# Designing a nanobody against a DUF4936 protein

The target is a DUF4936 domain-containing protein from Crenobacter.

Target sequence: MTASLYVYFKVPAGVADEVARRLFALQRRLAAETGVAGRLCRRRDDESTWMEVYEDVADPDGFAAHRDALWRDADLDGFALAPHLEWFAPLAAPRAPDRR

Starting nanobody, numbered sequentially along the chain: DVQLVESGGGLVQPGGSLRLSCAASGDIVSNYIMGWYRQAPGKQRELVATITRSGRTNYADSVKGRFTISRDNAKNTVYLQMNSLRPEDTAVYYCNAFLKIGRSRFLDYWGQGTLVTVSS

Modelled complex:
Amino acid sequence: MTASLYVYFKVPAGVADEVARRLFALQRRLAAETGVAGRLCRRRDDESTWMEVYEDVADPDGFAAHRDALWRDADLDGFALAPHLEWFAPLAAPRAPDRR
Amino acid sequence: DVQLVESGGGLVQPGGSLRLSCAASGDIVSNYIMGWYRQAPGKQRELVATITRSGRTNYADSVKGRFTISRDNAKNTVYLQMNSLRPEDTAVYYCNAFLKIGRSRFLDYWGQGTLVTVSS
Repeated sequence: MTASLYVYFKVPAGVADEVARRLFALQRRLAAETGVAGRLCRRRDDESTWMEVYEDVADPDGFAAHRDALWRDADLDGFALAPHLEWFAPLAAPRAPDRR
Repeated sequence: DVQLVESGGGLVQPGGSLRLSCAASGDIVSNYIMGWYRQAPGKQRELVATITRSGRTNYADSVKGRFTISRDNAKNTVYLQMNSLRPEDTAVYYCNAFLKIGRSRFLDYWGQGTLVTVSS
């Protein structure tokens, strides 16, 4: 059973380019080392709110530990981002009401 | 409980210098990521500089080469040396203490701020 990881945080004004450089590099290493391709997104109505997206992760605990190590290697904690990490599993579609 | 008290703000001419201090209660400067942020009227609060527990520093691009963050663990105090000040540096400067305590859990403390005005 796979799960998807969503990591969101506010990026302080004045450091967005440096934070982006470190996060894209982190995501390239994660893809090379785990096979999970990530995305980095910005909220449409609030450009300071960013989200990392990693979908269909087969080993959530191993992936989380690996991402945490790369986060520390990139010294992203030094920007005081206060990231929120949320794991979601897929829901099964309910049975259709007109099923035979 | 963490209390942070900023000092050293004031009026200075362009090209001048100021040194801000942030005195912290308890033994937090050596254990927290300490930072300086600023907020000009009508603008969002922005990061100016941070210093990690290990002594690594990060600066906003707008202040690199002009501002230096440092700390004195014995005095439980963090400093911001501001050189070559510009009118654009005019803002209320806030001291911040930040600590990660879990995967999504953090402690975050702010001082009340000190005003810096750069004007001829």

All structures and outcomes here are computed predictions, with no experiment behind them.

## CDR3 and the target strand

Step 1 applies S104N + R105D to the starting nanobody, the first baseline. In its CDR3, Ser104 hydrogen-bonds to the backbone of target Leu85, while Arg105 has no steady partner. The variant ranks far higher and becomes the baseline. Asn104 keeps the hydrogen bond and also packs against target His84, whereas Asp105 makes no steady contact. The longer amide may fit this strand better, but the charge reversal at 105 could also contribute.

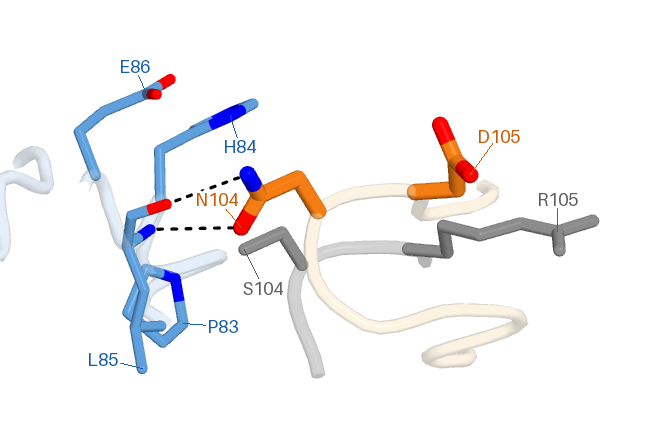
S104N + R105D beside target His84 and Leu85, with old side chains in gray, new ones in orange and target residues in blue. The close-ups each come from a single predicted structure, whose polar contacts are dashed; the description keeps to bonds found in a majority of the models.

Step 2 tries R56L + F98L + N104G + F106M. Binder Arg56 forms a salt bridge with target Asp75, and Asn104 holds target His84 and Leu85. Binder Phe98 rests on target Ala80 and Ala82, and Phe106 on Ala82 and Pro83. The modelled interface deteriorates sharply, and no reliable pose emerges. Removing a charge pair, two rings and the amide probably takes away too much at once.

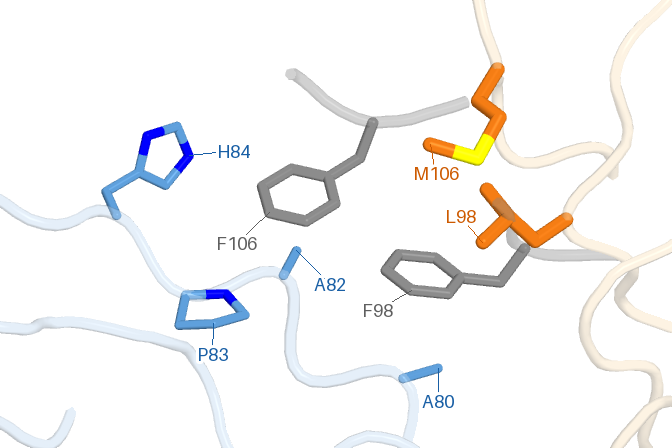
F106M and F98L superimposed on the baseline pose, near target Ala80, Ala82 and Pro83.

Step 3 combines I33L + R56Y + F106Y. Ile33, in the binder's CDR1, only grazes target Asp77 and Gly78, while Arg56 pairs with target Asp75 and Phe106 covers Ala82 and Pro83. This design ranks far lower and cannot be placed with confidence. The mutations at 33 and 106 are conservative, so suspicion falls on Tyr56, which cannot form a salt bridge.

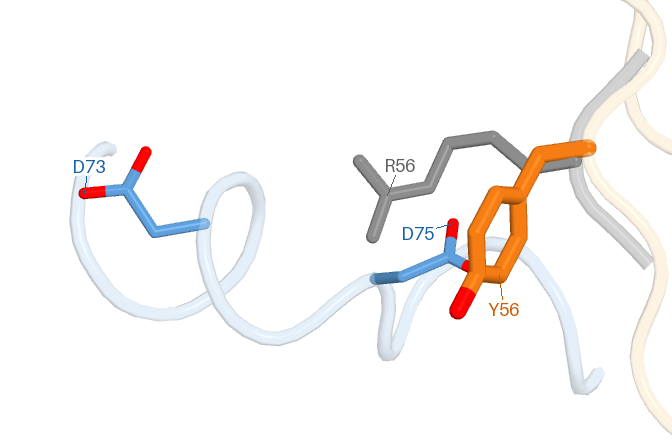
R56Y superimposed on the baseline pose, near target Asp73 and Asp75.

## CDR2, CDR3 and the surface from Asp75 to Leu85

Step 4 introduces N58Y + R103A. The binder's Asn58, in CDR2, hydrogen-bonds to target Arg22 and Asp75 and packs against Phe79. Binder Arg103 by now only brushes target Pro83 and Leu85. The modelled interaction gets much weaker. Tyr58 lies against target Asp75, Gly78 and Phe79 and bonds to the Asp75 backbone, but the link to Arg22 is gone. Ala103 stays marginal. The extra packing seems a poor substitute for the amide's hydrogen bonds, although losing the charge at 103 may matter too.

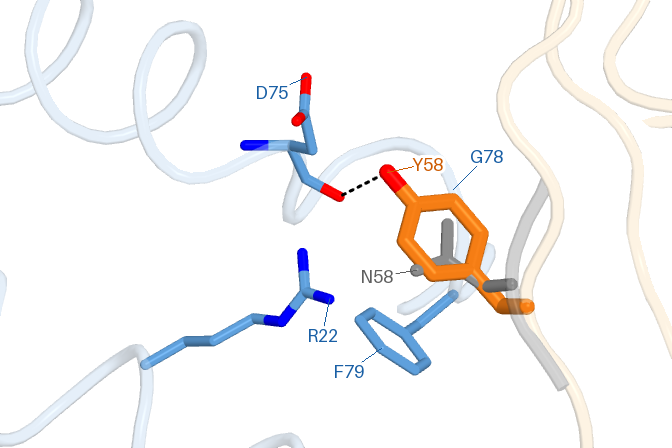
N58Y among target Arg22, Asp75, Gly78 and Phe79.

Step 5 makes N58F + F98K + N104S, replacing the binder's amide at target Arg22 and Asp75, its ring on Ala80 and Ala82, and its amide at His84 and Leu85. The result ranks far worse, with no dependable pose. Phenylalanine has no side-chain hydrogen bonds to offer, and lysine brings a charge to a nonpolar patch. Either could be costly.

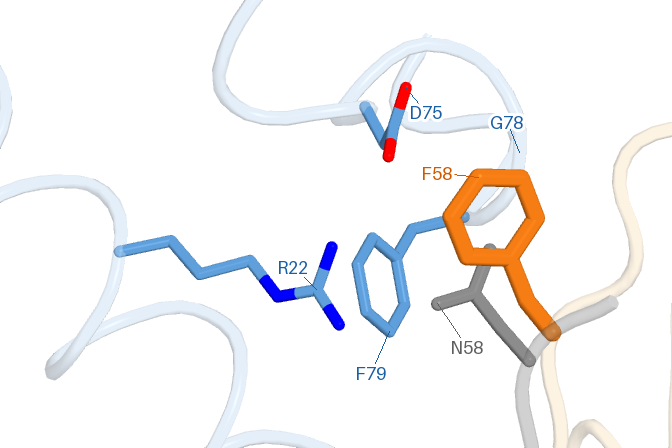
N58F with target Arg22, Asp75, Gly78 and Phe79.

In step 6 the mutations are T50A + R103G + N104S. Binder Thr50 hydrogen-bonds to the backbone of target Gly78, Arg103 skims Pro83 and Leu85, and Asn104 meets His84 and Leu85. The variant falls far below the baseline in rank, and its placement is uncertain. Alanine lacks the hydroxyl of Thr50, and glycine may loosen CDR3, but these effects cannot be separated.

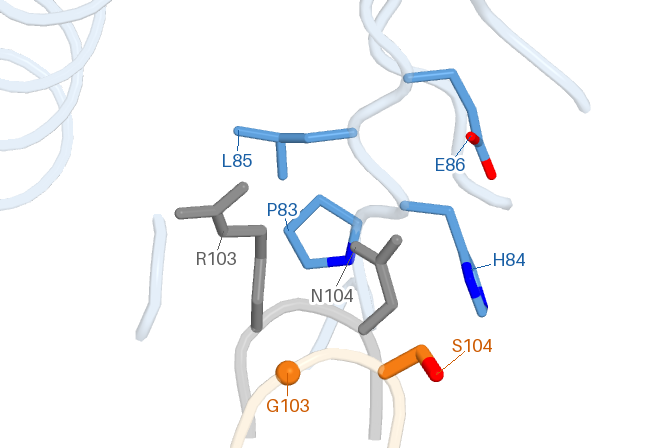
N104S and R103G superimposed on the baseline pose, along target Pro83 to Glu86.

Step 7 tests I28T + N58Q + I101L. Binder Ile28 and Ile101 have no lasting contact with the target, while Asn58 touches target Arg22, Asp75 and Phe79. The modelled interface improves, and all three mutations enter the baseline. Gln58 retains those contacts, adds a hydrogen bond to the Asp75 backbone and packs against target Gly78. Thr28 and Leu101 still have no steady partners. The same amide with one more methylene of reach is the likeliest explanation, though it is not tested alone.

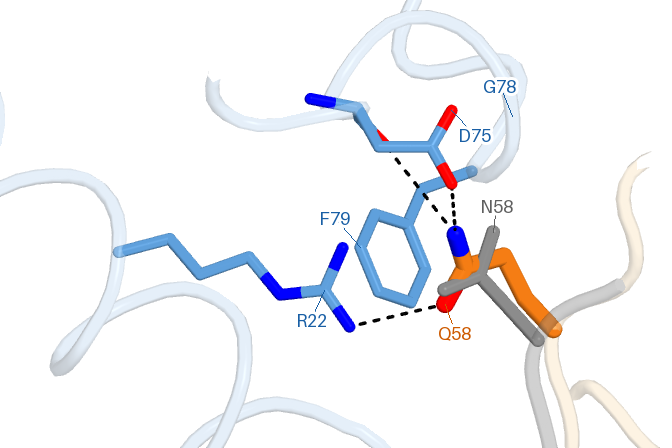
N58Q with target Arg22, Asp75, Gly78 and Phe79.

Step 8 pairs Q58F + F98L. Binder Gln58 hydrogen-bonds to target Arg22 and Asp75, and Phe98 lies over Ala80 and Ala82. The pair ranks lower. Phe58 packs against target Asp75, Gly78 and Phe79 but forms no hydrogen bonds. Leu98 still reaches both alanines, and binder Asn104 gains packing on target Leu85. The lost polar contacts are the most visible cost, though the smaller residue at 98 may add to it.

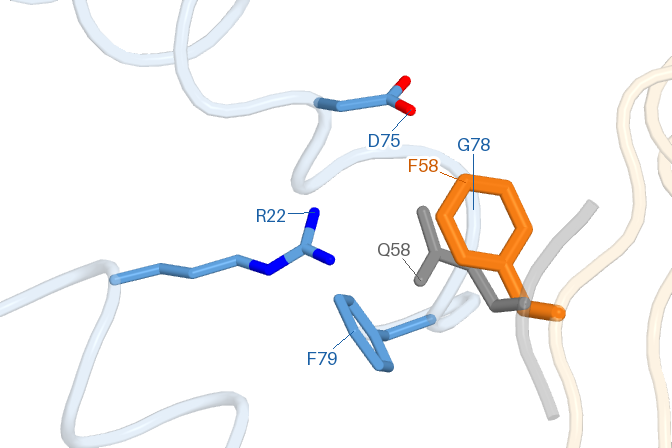
Q58F beside target Arg22, Asp75, Gly78 and Phe79.

## The Asp75 charge pair and the alanine patch

Step 9 applies R56K + F98R, changing the binder's salt-bridge partner for target Asp75 and its ring on Ala80 and Ala82. The modelled interaction becomes far weaker, and the complex has no well-defined arrangement. Lysine preserves the charge at 56, so Arg98 is the more likely cause: two alanines offer nothing to balance its guanidinium group.

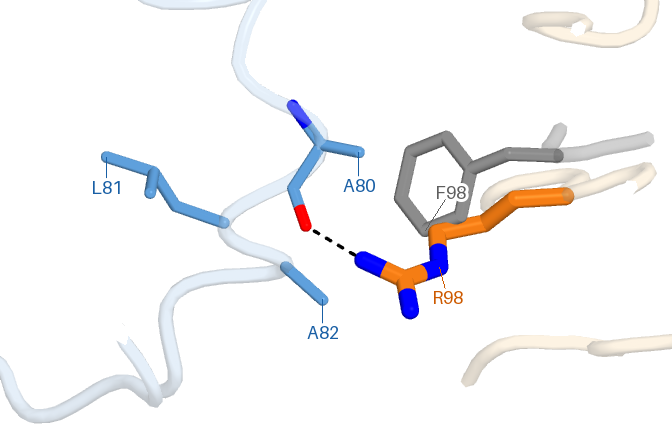
F98R next to target Ala80, Leu81 and Ala82.

Step 10 brings together T50L + R56Y + F98M + N104R. In the baseline, these binder positions engage the target's Gly78 backbone, Asp75, the two alanines, and His84 with Leu85, respectively. The design ranks much worse and yields no trustworthy pose. Leu50 has no hydroxyl and Tyr56 no charge, so two polar anchors are probably lost, whatever the other mutations do.

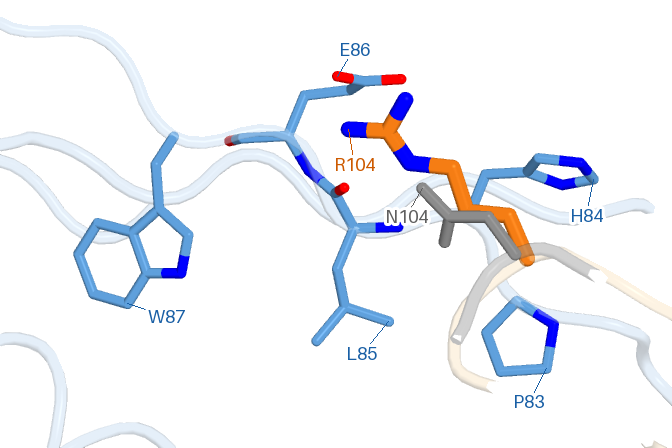
N104R superimposed on the baseline pose, along target Pro83 to Trp87.

Step 11 tries I33H + R56K + N104Y + F106R. Binder Ile33 lightly touches target Asp77 and Gly78, and Arg56 pairs with Asp75. Binder Asn104 sits at target His84 and Leu85, while Phe106 now spans Ala82, Pro83 and His84. The modelled interface deteriorates greatly, leaving the pose unresolved. A charge on the largely nonpolar surface under 106 and a bulky ring at 104 are both plausible causes.

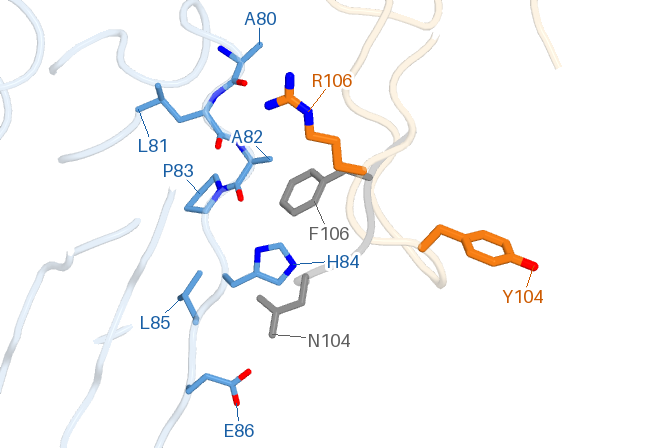
F106R and N104Y superimposed on the baseline pose, along target Ala80 to Glu86.

Step 12 makes R56K + F98L, again at the binder's contacts with target Asp75 and with Ala80 and Ala82. It ranks lower than the baseline. Lys56 keeps the salt bridge but packs less against Asp75, and Leu98 touches both alanines. Binder Leu47 and Arg103 gain packing on target Phe79 and Leu85, respectively, so the contacts do not clearly explain the decline. The comparison with step 9 is more informative: the variants differ only at 98, where leucine is tolerated better than arginine.

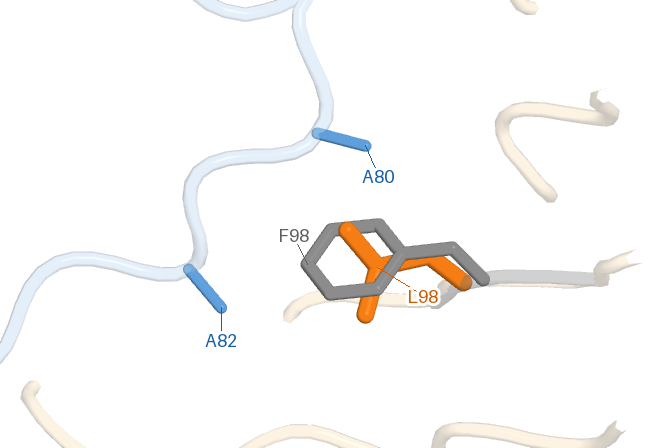
F98L over target Ala80 and Ala82.

## The surface around Pro83 and its neighbors

Step 13 introduces R56N + N104H + F106E. The outgoing binder residues contact target Asp75, His84 with Leu85, and Ala82 through His84, respectively. The variant ranks far lower, and no convincing complex is predicted. Asparagine gives up the charge pair, while glutamate probably suits the alanine and proline surface poorly.

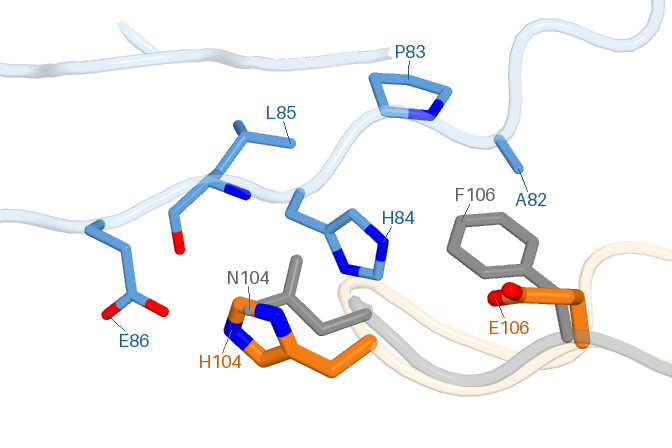
N104H and F106E with target Ala82 to Glu86.

Step 14 combines I33Y + R56H + F98V + F106W. Binder Ile33 skims target Asp77 and Gly78, Arg56 pairs with Asp75, and the two phenylalanines cover Ala80 and Ala82 through His84. The modelled interaction weakens greatly, with no settled pose. Histidine is mostly uncharged at neutral pH, valine is short, and the larger rings may crowd the site. No single cause can be picked out.

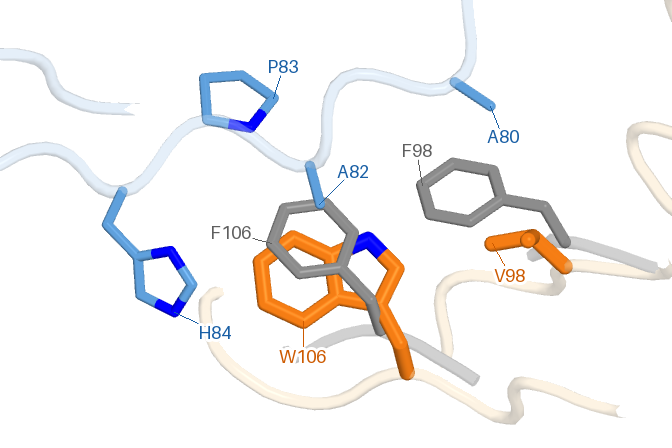
F106W and F98V superimposed on the baseline pose, near target Ala80, Ala82, Pro83 and His84.

Step 15 tests Q58L + F106I. Binder Gln58 bonds to target Arg22 and Asp75 and packs on Gly78 and Phe79, while Phe106 covers Ala82 through His84. The design ranks far worse. Leu58 retains only Phe79, and Ile106 only Ala82. Binder Ile33, Leu47 and Arg103 pick up packing on target Asp77, Phe79 and Leu85, respectively, without making up the difference. Hydrophobicity alone appears insufficient to replace an amide's hydrogen bonds and a ring's broad face.

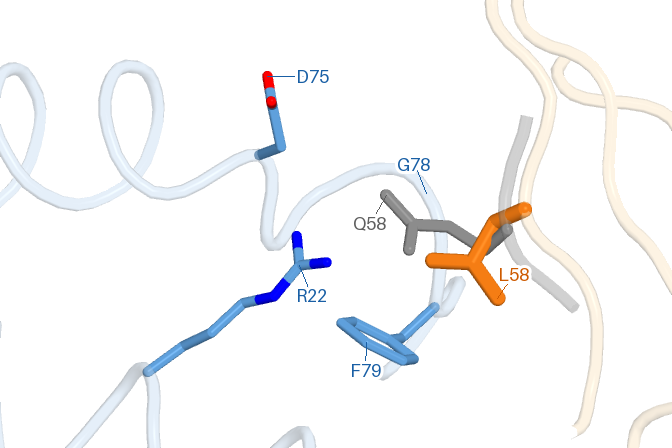
Q58L among target Arg22, Asp75, Gly78 and Phe79.

Step 16 applies I33L + T52N + R56K + F106Y. Binder Ile33 grazes target Asp77 and Gly78, and Thr52 grazes Gly78. Binder Arg56 pairs with target Asp75, and Phe106 lies on Ala82 through His84. The modelled interaction gets stronger, making this the new baseline.

Leu33 packs against target Gly78 and Ala80, Asn52 has no steady contact, and Lys56 maintains the salt bridge. Tyr106 stays on target Ala82 and Pro83, giving up His84 but hydrogen-bonding to the Pro83 backbone. Binder Leu47 also gains target Phe79. The closer fit at 33 and the hydroxyl at 106 may both help. Both were present in step 3, which points again to Tyr56 as the problem there, although the designs differ elsewhere too.

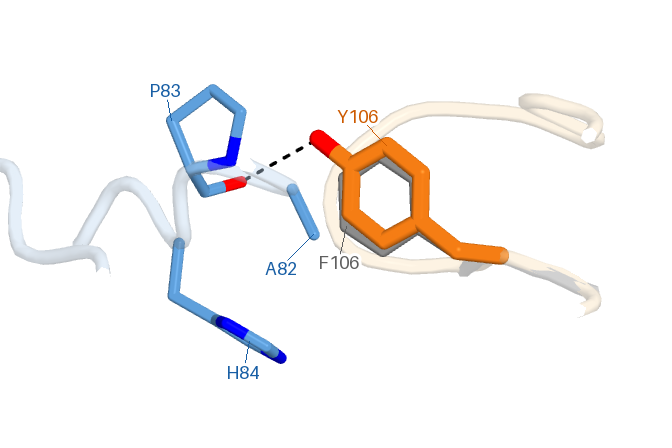
F106Y against target Ala82, Pro83 and His84.

## The contacts at Arg22, Gly78 and Ala80

Step 17 makes K56R + Q58F + F98V + N104S. Binder Lys56 pairs with target Asp75, Gln58 bonds to Arg22 and the Asp75 backbone, Phe98 covers the alanines, and Asn104 meets His84 and Leu85. The ranking drops steeply, and the pose becomes unreliable. Arginine served at 56 in earlier baselines, so the lost hydrogen bonds at 58 and the smaller side chains at 98 and 104 are more likely responsible.

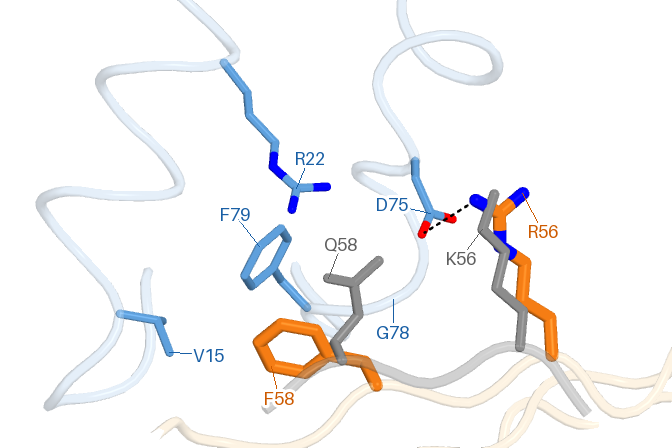
Q58F and K56R near target Arg22, Asp75, Gly78 and Phe79.

Step 18 tries L33I + Q58F + F98K. Binder Leu33 packs on target Gly78 and Ala80, Gln58 bonds to Arg22 and Asp75, and Phe98 rests on Ala80 and Ala82. The modelled interface deteriorates. Ile33 only brushes target Asp77 and Ala80, Phe58 keeps just the packing on Gly78 and Phe79, and Lys98 hardly reaches Ala80.

The binder's framework Leu47 also loses its backbone hydrogen bond to target Ala13 and its contact with Val15. Meanwhile, binder Asn104 gains a hydrogen bond to target Glu86, and Tyr106 gains packing on His84. The nanobody may be shifting toward the strand as its other contacts loosen.

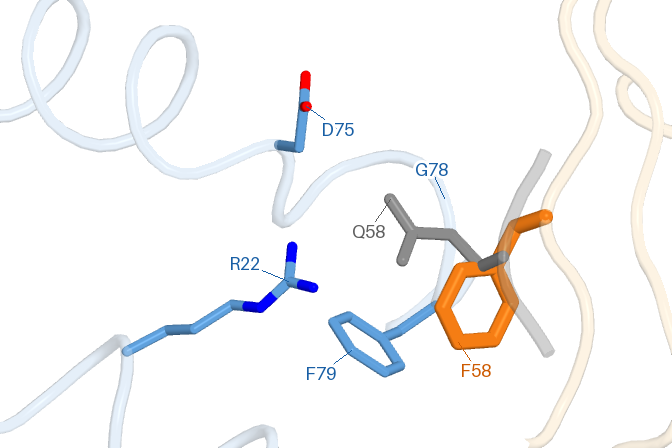
Q58F with target Arg22, Asp75, Gly78 and Phe79.

Step 19 pairs T50A + Y106G. Binder Thr50 hydrogen-bonds to the backbone of target Gly78, while Tyr106 packs on Ala82 and Pro83 and bonds to the Pro83 backbone. The variant ranks far lower, without a credible pose. Both hydroxyls and an entire ring are removed, which probably weakens two separate parts of the modelled interface.

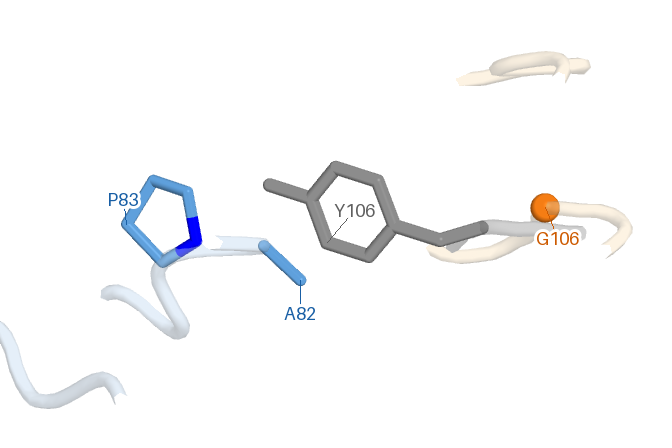
Y106G superimposed on the baseline pose, beside target Ala82 and Pro83.

## The interface as a whole

The best design is the baseline from step 16, carrying I28T + I33L + T52N + R56K + N58Q + I101L + S104N + R105D + F106Y. It ranks far higher than the starting nanobody, and its interface is predicted with confidence.

Final sequence: DVQLVESGGGLVQPGGSLRLSCAASGDTVSNYLMGWYRQAPGKQRELVATINRSGKTQYADSVKGRFTISRDNAKNTVYLQMNSLRPEDTAVYYCNAFLKLGRNDYLDYWGQGTLVTVSS

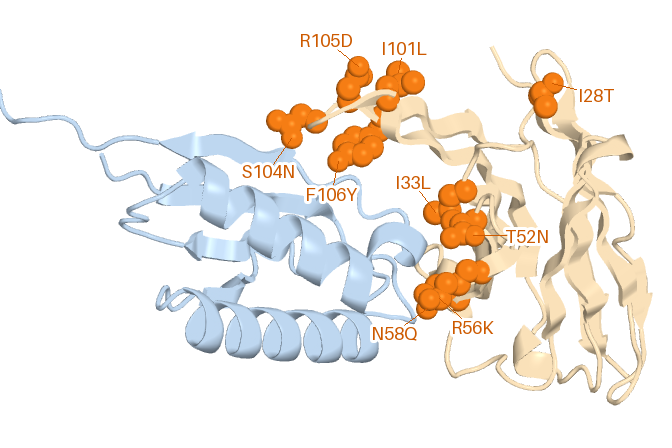
The final complex, with the target in pale blue, the binder in pale orange and side chains that differ from the start as orange spheres.

The predictions favor polar, well-matched side chains in CDR2: a hydroxyl at 50 for the target's Gly78 backbone, lysine or arginine at 56 for Asp75, and an amide at 58, preferably glutamine, for Arg22 and Asp75. Across the target's Gly78, Ala80, Ala82 and Pro83, they favor nonpolar coverage from binder Leu33, Phe98 and an aromatic ring at 106, where tyrosine adds a hydrogen bond. Binder Asn104 suits the target strand at His84 and Leu85. Framework residues Tyr37, Glu46 and Leu47, never mutated here, complete the interface against the target loop containing Pro12, Ala13 and Val15.

The predictions disfavor removing the hydroxyl at binder position 50 or the charge at 56, replacing the amide at 58 with a ring or an aliphatic group, and putting charged or smaller side chains at 98 or 106. Because every step changes several residues, these preferences are inferred from recurring patterns, and whether any design binds remains to be tested.